Engineer: What is the target?

Analyst: A bacterial RelE/ParE family toxin from a type II toxin-antitoxin system, possibly just one domain. The site spans helices and neighbouring strands.

Engineer: The target sequence is MEITWSPQSLEDIENIGDYIAQDSPSDAQNFITKLIDSTQRLKEFPQSGHLVEENPMFRQLICQGYRIIYYLSENEVNIITVLCPGQLTKI

The starting nanobody, numbered sequentially along its chain, is DVQLVESGGGLVQPGGSLRLSCAASESISGIHLMAWYRQGPGEQRELVAVIFSKGITYYADSVKGRFTISRDNAKNMVYLLMSNLRPEDTAVYYCNRFDHTPWGQGTQVTVSS

Computed backbone of the complex, before any changes:
Amino acid sequence: MEITWSPQSLEDIENIGDYIAQDSPSDAQNFITKLIDSTQRLKEFPQSGHLVEENPMFRQLICQGYRIIYYLSENEVNIITVLCPGQLTKI
Amino acid sequence: DVQLVESGGGLVQPGGSLRLSCAASESISGIHLMAWYRQGPGEQRELVAVIFSKGITYYADSVKGRFTISRDNAKNMVYLLMSNLRPEDTAVYYCNRFDHTPWGQGTQVTVSS
């Protein structure tokens, strides 16, 4: 399956990277690498994310407390947002 | 609409180097992420490298340590410096705004002895 990132999810990952980089540019680099790598595994294992309880049409991966929210379509994994730890789901 | 034109591909021997270029029709300074992808014969397109507007980078495991992505916002260019090339790196390489469509024509890289 292919992975598609929404405009919101791209903005989210850049903002998170910038936030972490304020304290440690190397930690931001490592986090972004782990985050993108975890999403690439969805190409083979698209159902590996847990269902989002509030809206089960969505699934989530967790990377260092950040929640990567996605849904599946016929040939795509659609990443719609990345939420900070403790951020409420508004999907 | 930002149009992206890839160039710099060619035939190279294993262990060689190439620098791919991606020319944008408009300013890229406001574009958060730029990326290089590649598609080998009969394969799906795969993500190779990503560069953020502020310089954080990502590399697929298969190219880590060998490829370097960079961007020059003043020249509206994105580059992929490829070193220690292997036959497995043979593909059409595409530049894009990280998972945006449409795709350009790409540039062919062939690594063969």

Analyst: Every structure and binding effect here is a computed prediction, with no laboratory measurement behind it. The best design so far is our reference.

Engineer: The binder's CDR2 Tyr58 lies against target Thr33, Ile36 and Asp37, hydrogen-bonding to Asp37. Does Y58L bind more tightly than the starting reference?

Analyst: No, far less tightly in the prediction, with no reliable pose. Leucine lacks both ring and hydroxyl, and either could matter.

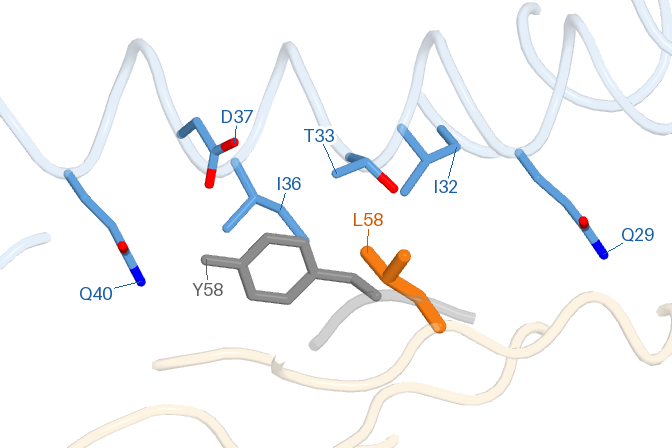
Y58L near target Thr33, Ile36 and Asp37, with the old side chain gray, the new orange and target residues blue. Throughout, dashed lines are the polar contacts of just the one model drawn; some don't hold up in repeat predictions, and the text doesn't count them.

Engineer: The binder's CDR3 Asp99 rests against target Trp5. What does D99L do to complex formation?

Analyst: It is predicted to be strongly disfavoured, and the placement is uncertain. A hydrophobic side chain sounds suitable beside tryptophan, but leucine may not fit.

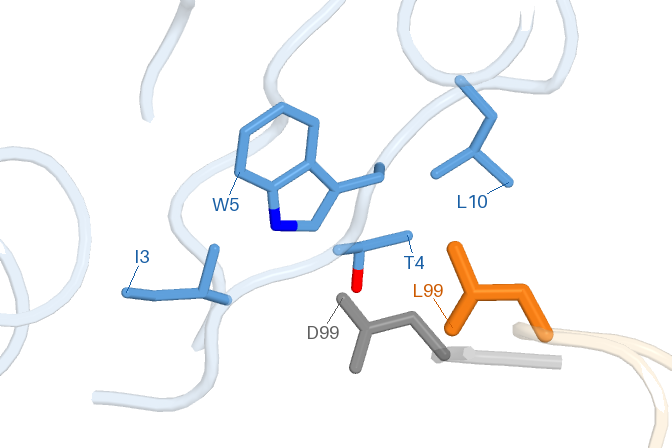
D99L beside target Trp5 and Leu10.

Engineer: Does Y58Q, replacing the tyrosine bonded to target Asp37, improve binding?

Analyst: No, predicted binding is much worse, without a dependable pose. Glutamine can donate hydrogen bonds, so that ability alone seems insufficient.

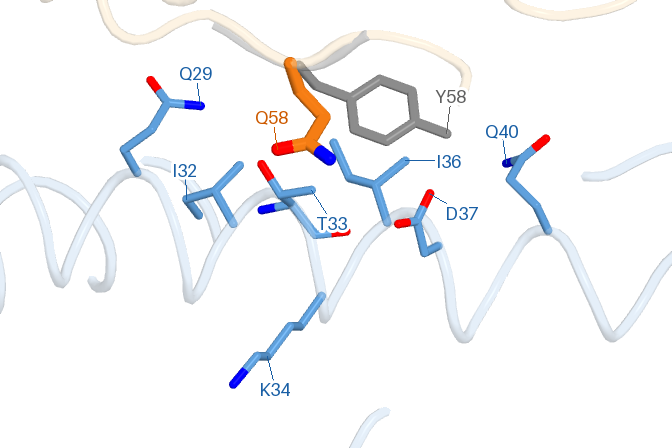
Y58Q overlaid on the reference pose, near target Thr33, Ile36 and Asp37.

Engineer: In CDR2, Phe52 contacts target Ile13, Glu14 and Ile32, while Thr57 hydrogen-bonds to target Gln29. Is F52Y/T57K a tighter binder?

Analyst: No, it is modelled as far weaker and cannot be placed confidently. A hydroxyl among isoleucines could be costly, as could losing threonine's side-chain bond; the effects are inseparable here.

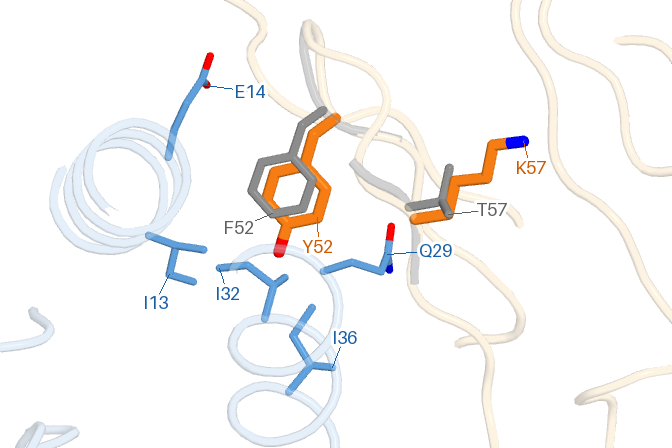
F52Y/T57K with target Ile13, Glu14, Gln29 and Ile32.

Engineer: Y58R puts a positive charge where tyrosine meets target Asp37. How does complex formation respond?

Analyst: It is expected to suffer greatly, and no trustworthy pose emerges. Opposite charge apparently cannot replace a ring lying along the helix.

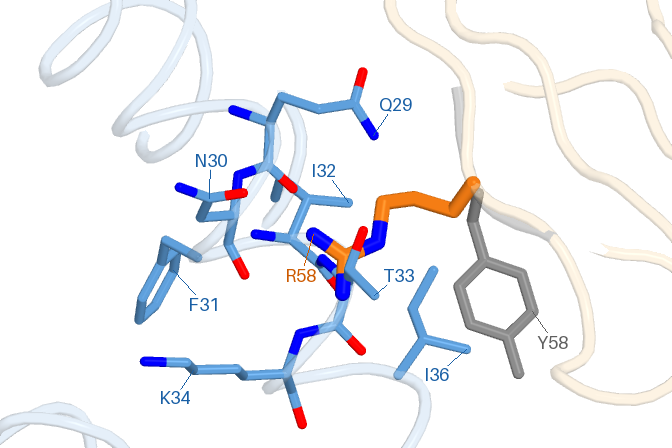
Y58R overlaid on the reference pose, near target Thr33 and Ile36.

Engineer: Does F52L, shrinking the residue against target Ile13, Glu14 and Ile32, help binding?

Analyst: Yes, predicted binding rises, and this becomes the reference. Leu52 keeps only Ile32, but binder Leu47 now meets target Gln40, and binder Val50 meets Ile36. The smaller side chain may let the surrounding surface settle closer.

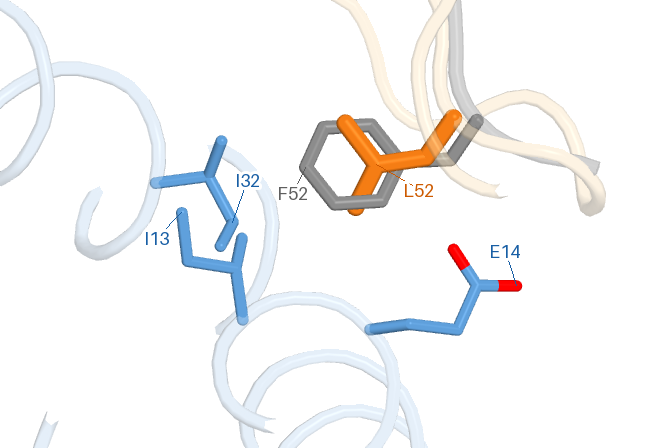
F52L with target Ile13, Glu14 and Ile32.

Engineer: Leu52 touches target Ile32, and the binder's Lys54 forms a salt bridge with target Asp18. Does L52Y/K54G bind more tightly?

Analyst: No, far less tightly by prediction, with no credible pose. Renewed bulk at 52, the missing lysine charge, or both could be responsible.

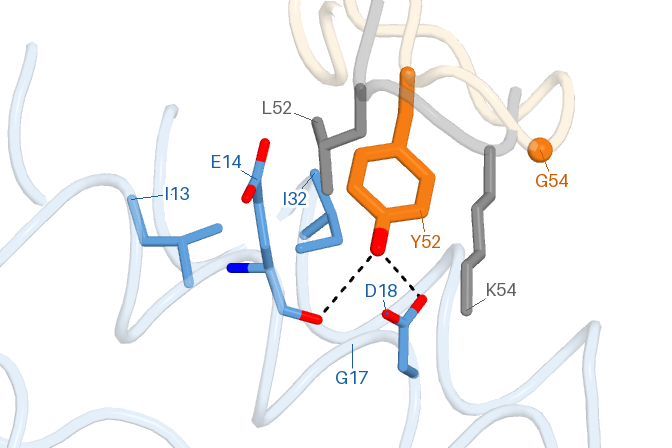
L52Y/K54G with target Asp18 and Ile32.

Engineer: The binder's CDR1 Leu33 contacts target Leu10 and Ile13, while Asp99 now only grazes Trp5 and Leu10. What is the effect of L33F/D99G on complex formation?

Analyst: It is predicted to be favoured, so both substitutions enter the reference. Phe33 adds target Glu14, and Gly99 makes a backbone-to-backbone hydrogen bond with Trp5. Binder Arg45 gains a salt bridge to target Glu2, Trp103 also reaches Glu2, and Phe98 reaches Ile36, although His32 and Val50 lose some packing. Glycine plausibly lets CDR3 approach the strand, but neither substitution is isolated.

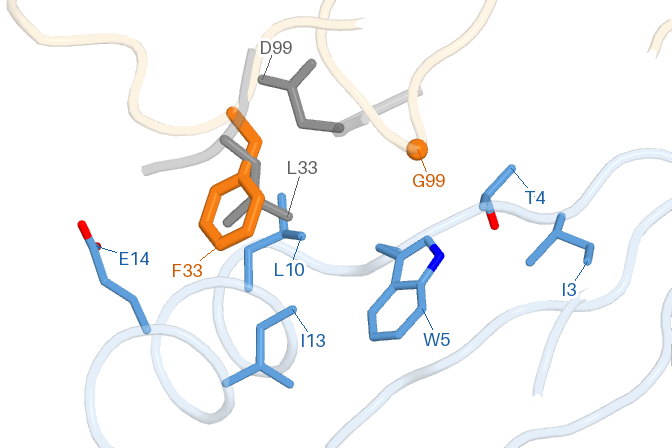
L33F/D99G with target Trp5, Leu10, Ile13 and Glu14.

Engineer: Leu52 now has no persistent contact, and Lys54 still pairs with target Asp18. Does L52R/K54R improve binding?

Analyst: No, computed binding drops sharply and the pose is unreliable. Arginine preserves the charge at 54, so I suspect the large charged group at 52, though that is uncertain.

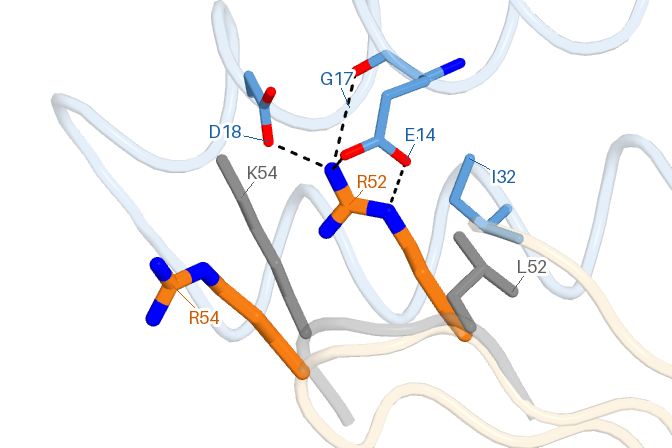
L52R/K54R with target Glu14, Asp18 and Ile32.

Engineer: The binder's CDR1 His32 leans on target Glu14 and hydrogen-bonds to it. Is H32G tighter than the reference?

Analyst: No, it is predicted to bind about as tightly, so His32 stays. Glycine only brushes Glu14. The histidine bond seems dispensable, perhaps because binder Ser53 also engages that glutamate.

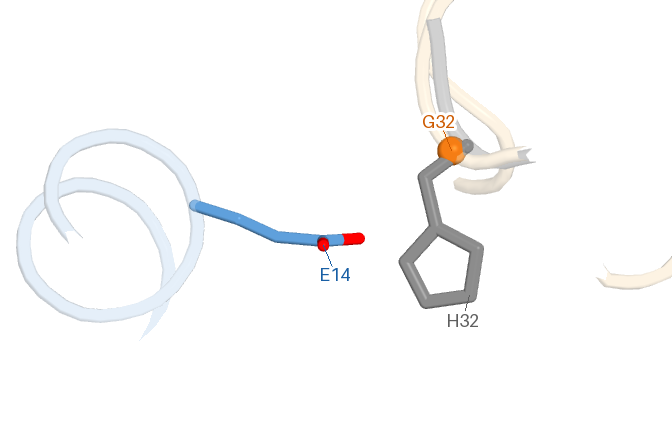
H32G beside target Glu14.

Engineer: The binder's CDR3 His100 lightly touches target Trp5 and Leu10. How does H100Q affect complex formation?

Analyst: It is predicted to be disfavoured. Gln100 hydrogen-bonds to the Trp5 backbone, but Gly99's bond there disappears, as do the contacts of binder Phe33 with Glu14 and Trp103 with Glu2. Despite extra packing from Val50 and Leu52, the new bond seems to displace a better arrangement.

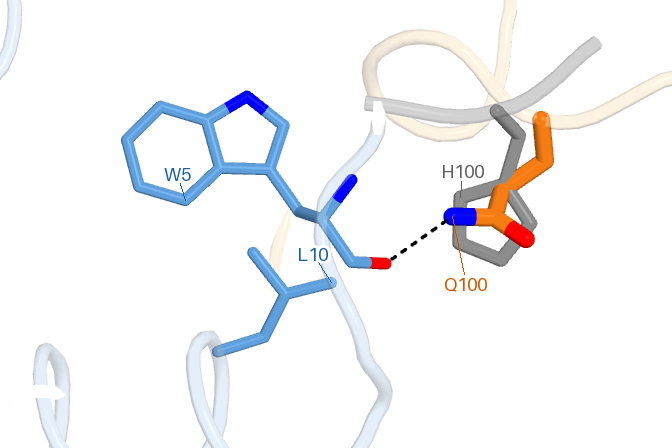
H100Q with target Trp5 and Leu10.

Engineer: Tyr58 still contacts target Thr33, Ile36 and Asp37. Does Y58L help binding in the current reference?

Analyst: No, predicted binding is again far worse, with no convincing pose. The gains elsewhere apparently cannot cover for the tyrosine.

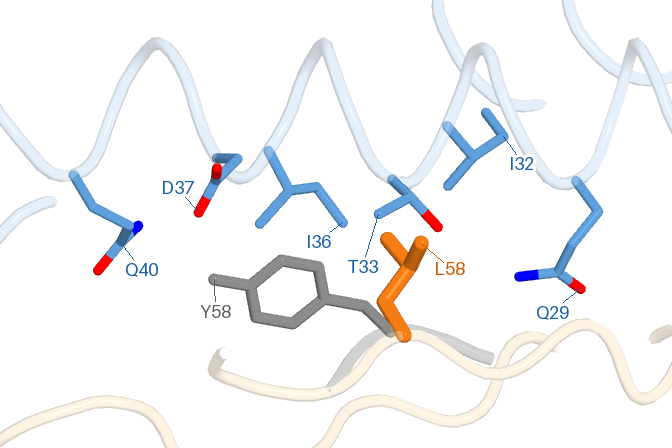
Y58L overlaid on the reference pose, near target Thr33, Ile36 and Asp37.

Engineer: Phe33 sits against target Leu10, Ile13 and Glu14, and Ser53 hydrogen-bonds to Glu14. Does F33A/S53T bind more tightly?

Analyst: Yes, more tightly in the model, making it the reference. Ala33 has no lasting contact, and Thr53 keeps the bond. Binder His32 shifts its packing from Glu14 to Leu10 and Glu11, while Ile56 meets target Gly17. Removing the ring may let the loops reseat, though threonine could contribute too.

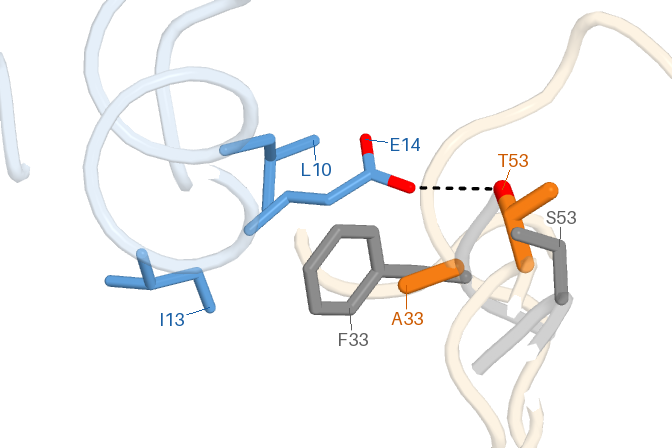
F33A/S53T with target Leu10, Ile13 and Glu14.

Engineer: The binder's CDR3 Phe98 contacts target Trp5, Leu10 and Ile36. What does F98P mean for complex formation?

Analyst: It is predicted to be heavily disfavoured. Proline retains Trp5 and Leu10 but misses Ile36. Binder Leu52 and Thr53 gain contacts with Glu14, yet the Gly99 backbone bond and Arg45 salt bridge vanish. Shorter reach and a constrained backbone probably both hurt.

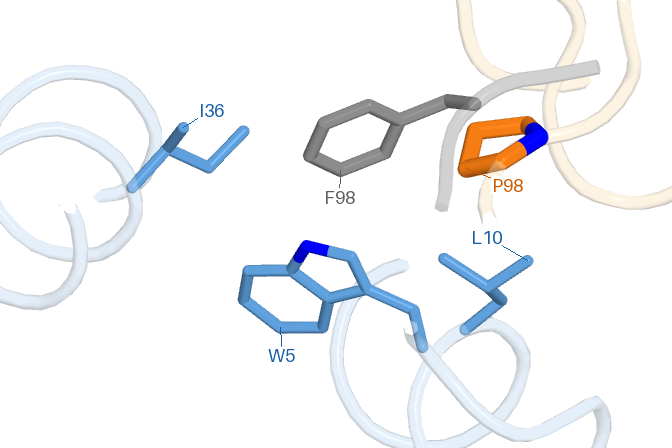
F98P with target Trp5, Leu10 and Ile36.

Engineer: Does I56A/F98L improve binding? It replaces that same phenylalanine and CDR2 Ile56, which covers target Gly17, Gln29 and Ile32.

Analyst: No, expected binding falls steeply. Ala56 only skims Gln29 and Ile32, and Leu98 misses Ile36. Binder Thr53, Thr57 and Gly99 lose hydrogen bonds, despite added packing from Ala33 and Leu52. Either truncation could be loosening the fit.

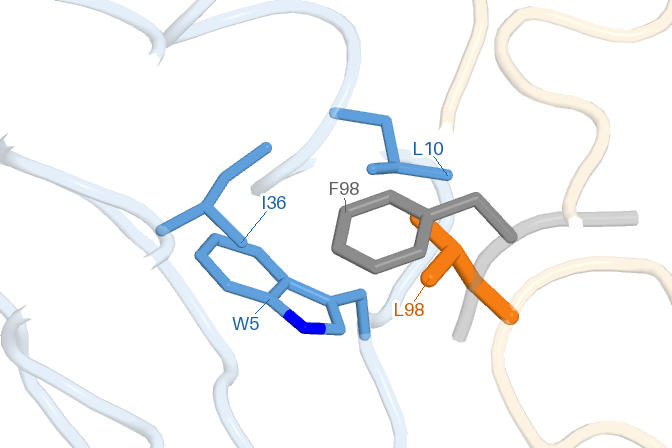
F98L with target Trp5, Leu10 and Ile36.

Engineer: Y58H/F98M changes the tyrosine bonded to target Asp37 and the phenylalanine spanning Trp5, Leu10 and Ile36. Is it tighter?

Analyst: No, it is predicted to bind less tightly. His58 holds only Ile36. Met98 keeps Trp5 and Leu10 and takes over the Trp5 backbone bond from Gly99, while binder His32, Ala33 and Val50 add packing. The decline is milder than with other replacements at 58, perhaps because histidine retains a ring.

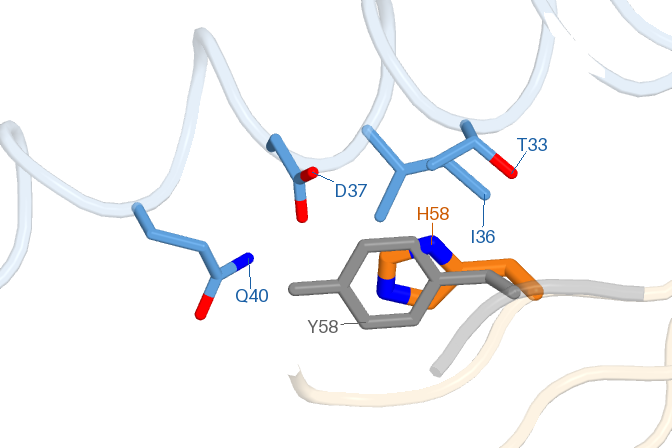
Y58H with target Thr33, Ile36 and Asp37.

Engineer: Thr53 hydrogen-bonds to target Glu14, and Gly99 to the Trp5 backbone. How does T53V/G99Y affect complex formation?

Analyst: The prediction strongly disfavours it. Val53 bonds to Glu14 through its backbone, Tyr99 lies against target Ser6 and Pro7, and the Trp5 bond passes to Phe98. The missing hydroxyl at 53 or a loop shifted by tyrosine could explain it.

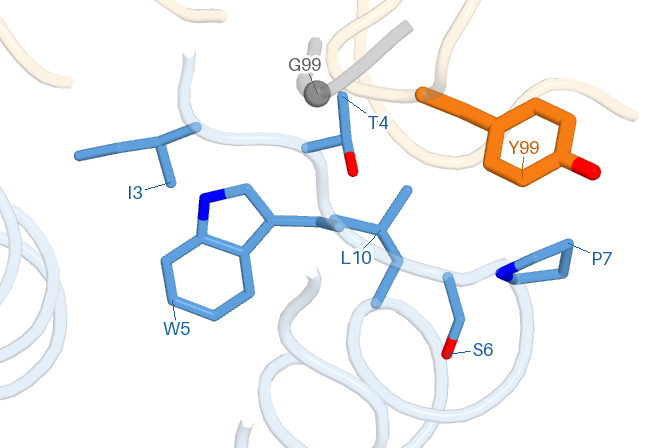
G99Y with target Trp5, Ser6 and Pro7.

Engineer: T53S/G99D restores the starting residues at those same contacts with Glu14 and Trp5. Does binding improve?

Analyst: No, it is predicted to be much worse. Ser53 still bonds to Glu14, but Asp99 makes only glancing contacts and loses the backbone bond. Arg45's salt bridge also goes, despite small contacts appearing elsewhere. That points toward position 99, without clearing serine.

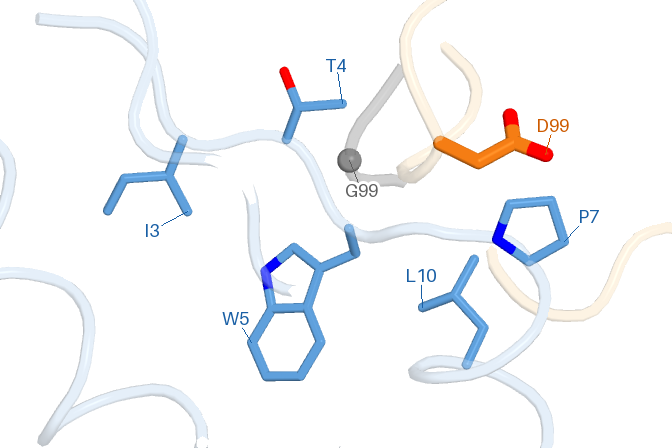
G99D with target Thr4, Trp5 and Leu10.

Engineer: Which design is best overall?

Analyst: The one carrying L33A/F52L/S53T/D99G relative to the start. It is predicted to bind far better, with a confidently modelled interface.

Its sequence is DVQLVESGGGLVQPGGSLRLSCAASESISGIHAMAWYRQGPGEQRELVAVILTKGITYYADSVKGRFTISRDNAKNMVYLLMSNLRPEDTAVYYCNRFGHTPWGQGTQVTVSS

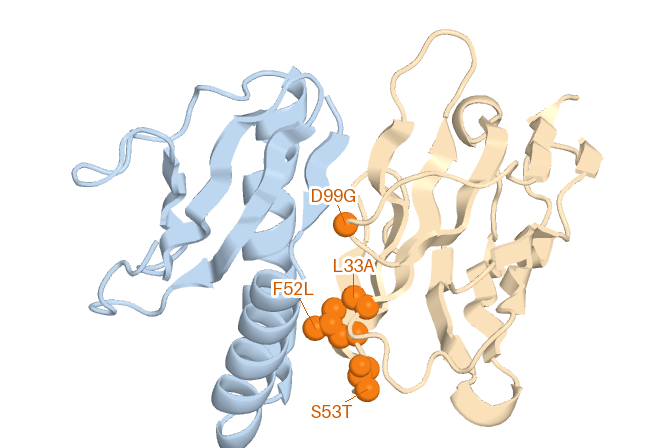
The final complex, with the target pale blue, the binder pale orange and side chains differing from the start as orange spheres.

Engineer: What does this target want from a binder?

Analyst: The predictions favour aromatic anchors with small neighbours. Binder Tyr58 supplies a ring against target Thr33 and Ile36 and a hydrogen bond to Asp37, while Phe98 spans Trp5, Leu10 and Ile36. Glycine at 99 appears to permit backbone pairing with Trp5, and leucine suits 52 better than phenylalanine. Alanine suffices at 33, at least alongside Thr53.

The favoured design also keeps hydrophobic Ile56 against target Ile32, Thr57 bonded to Gln29, and Thr53 bonded to Glu14. Positive Lys54 and Arg45 meet target Asp18 and Glu2. These roles are less certain, since none is tested alone, and His32 looks optional.

The predictions argue against replacing either aromatic anchor, adding bulk at 52 or 99, or putting glutamine at 100. An extra contact seems worthwhile only when the surrounding fit survives.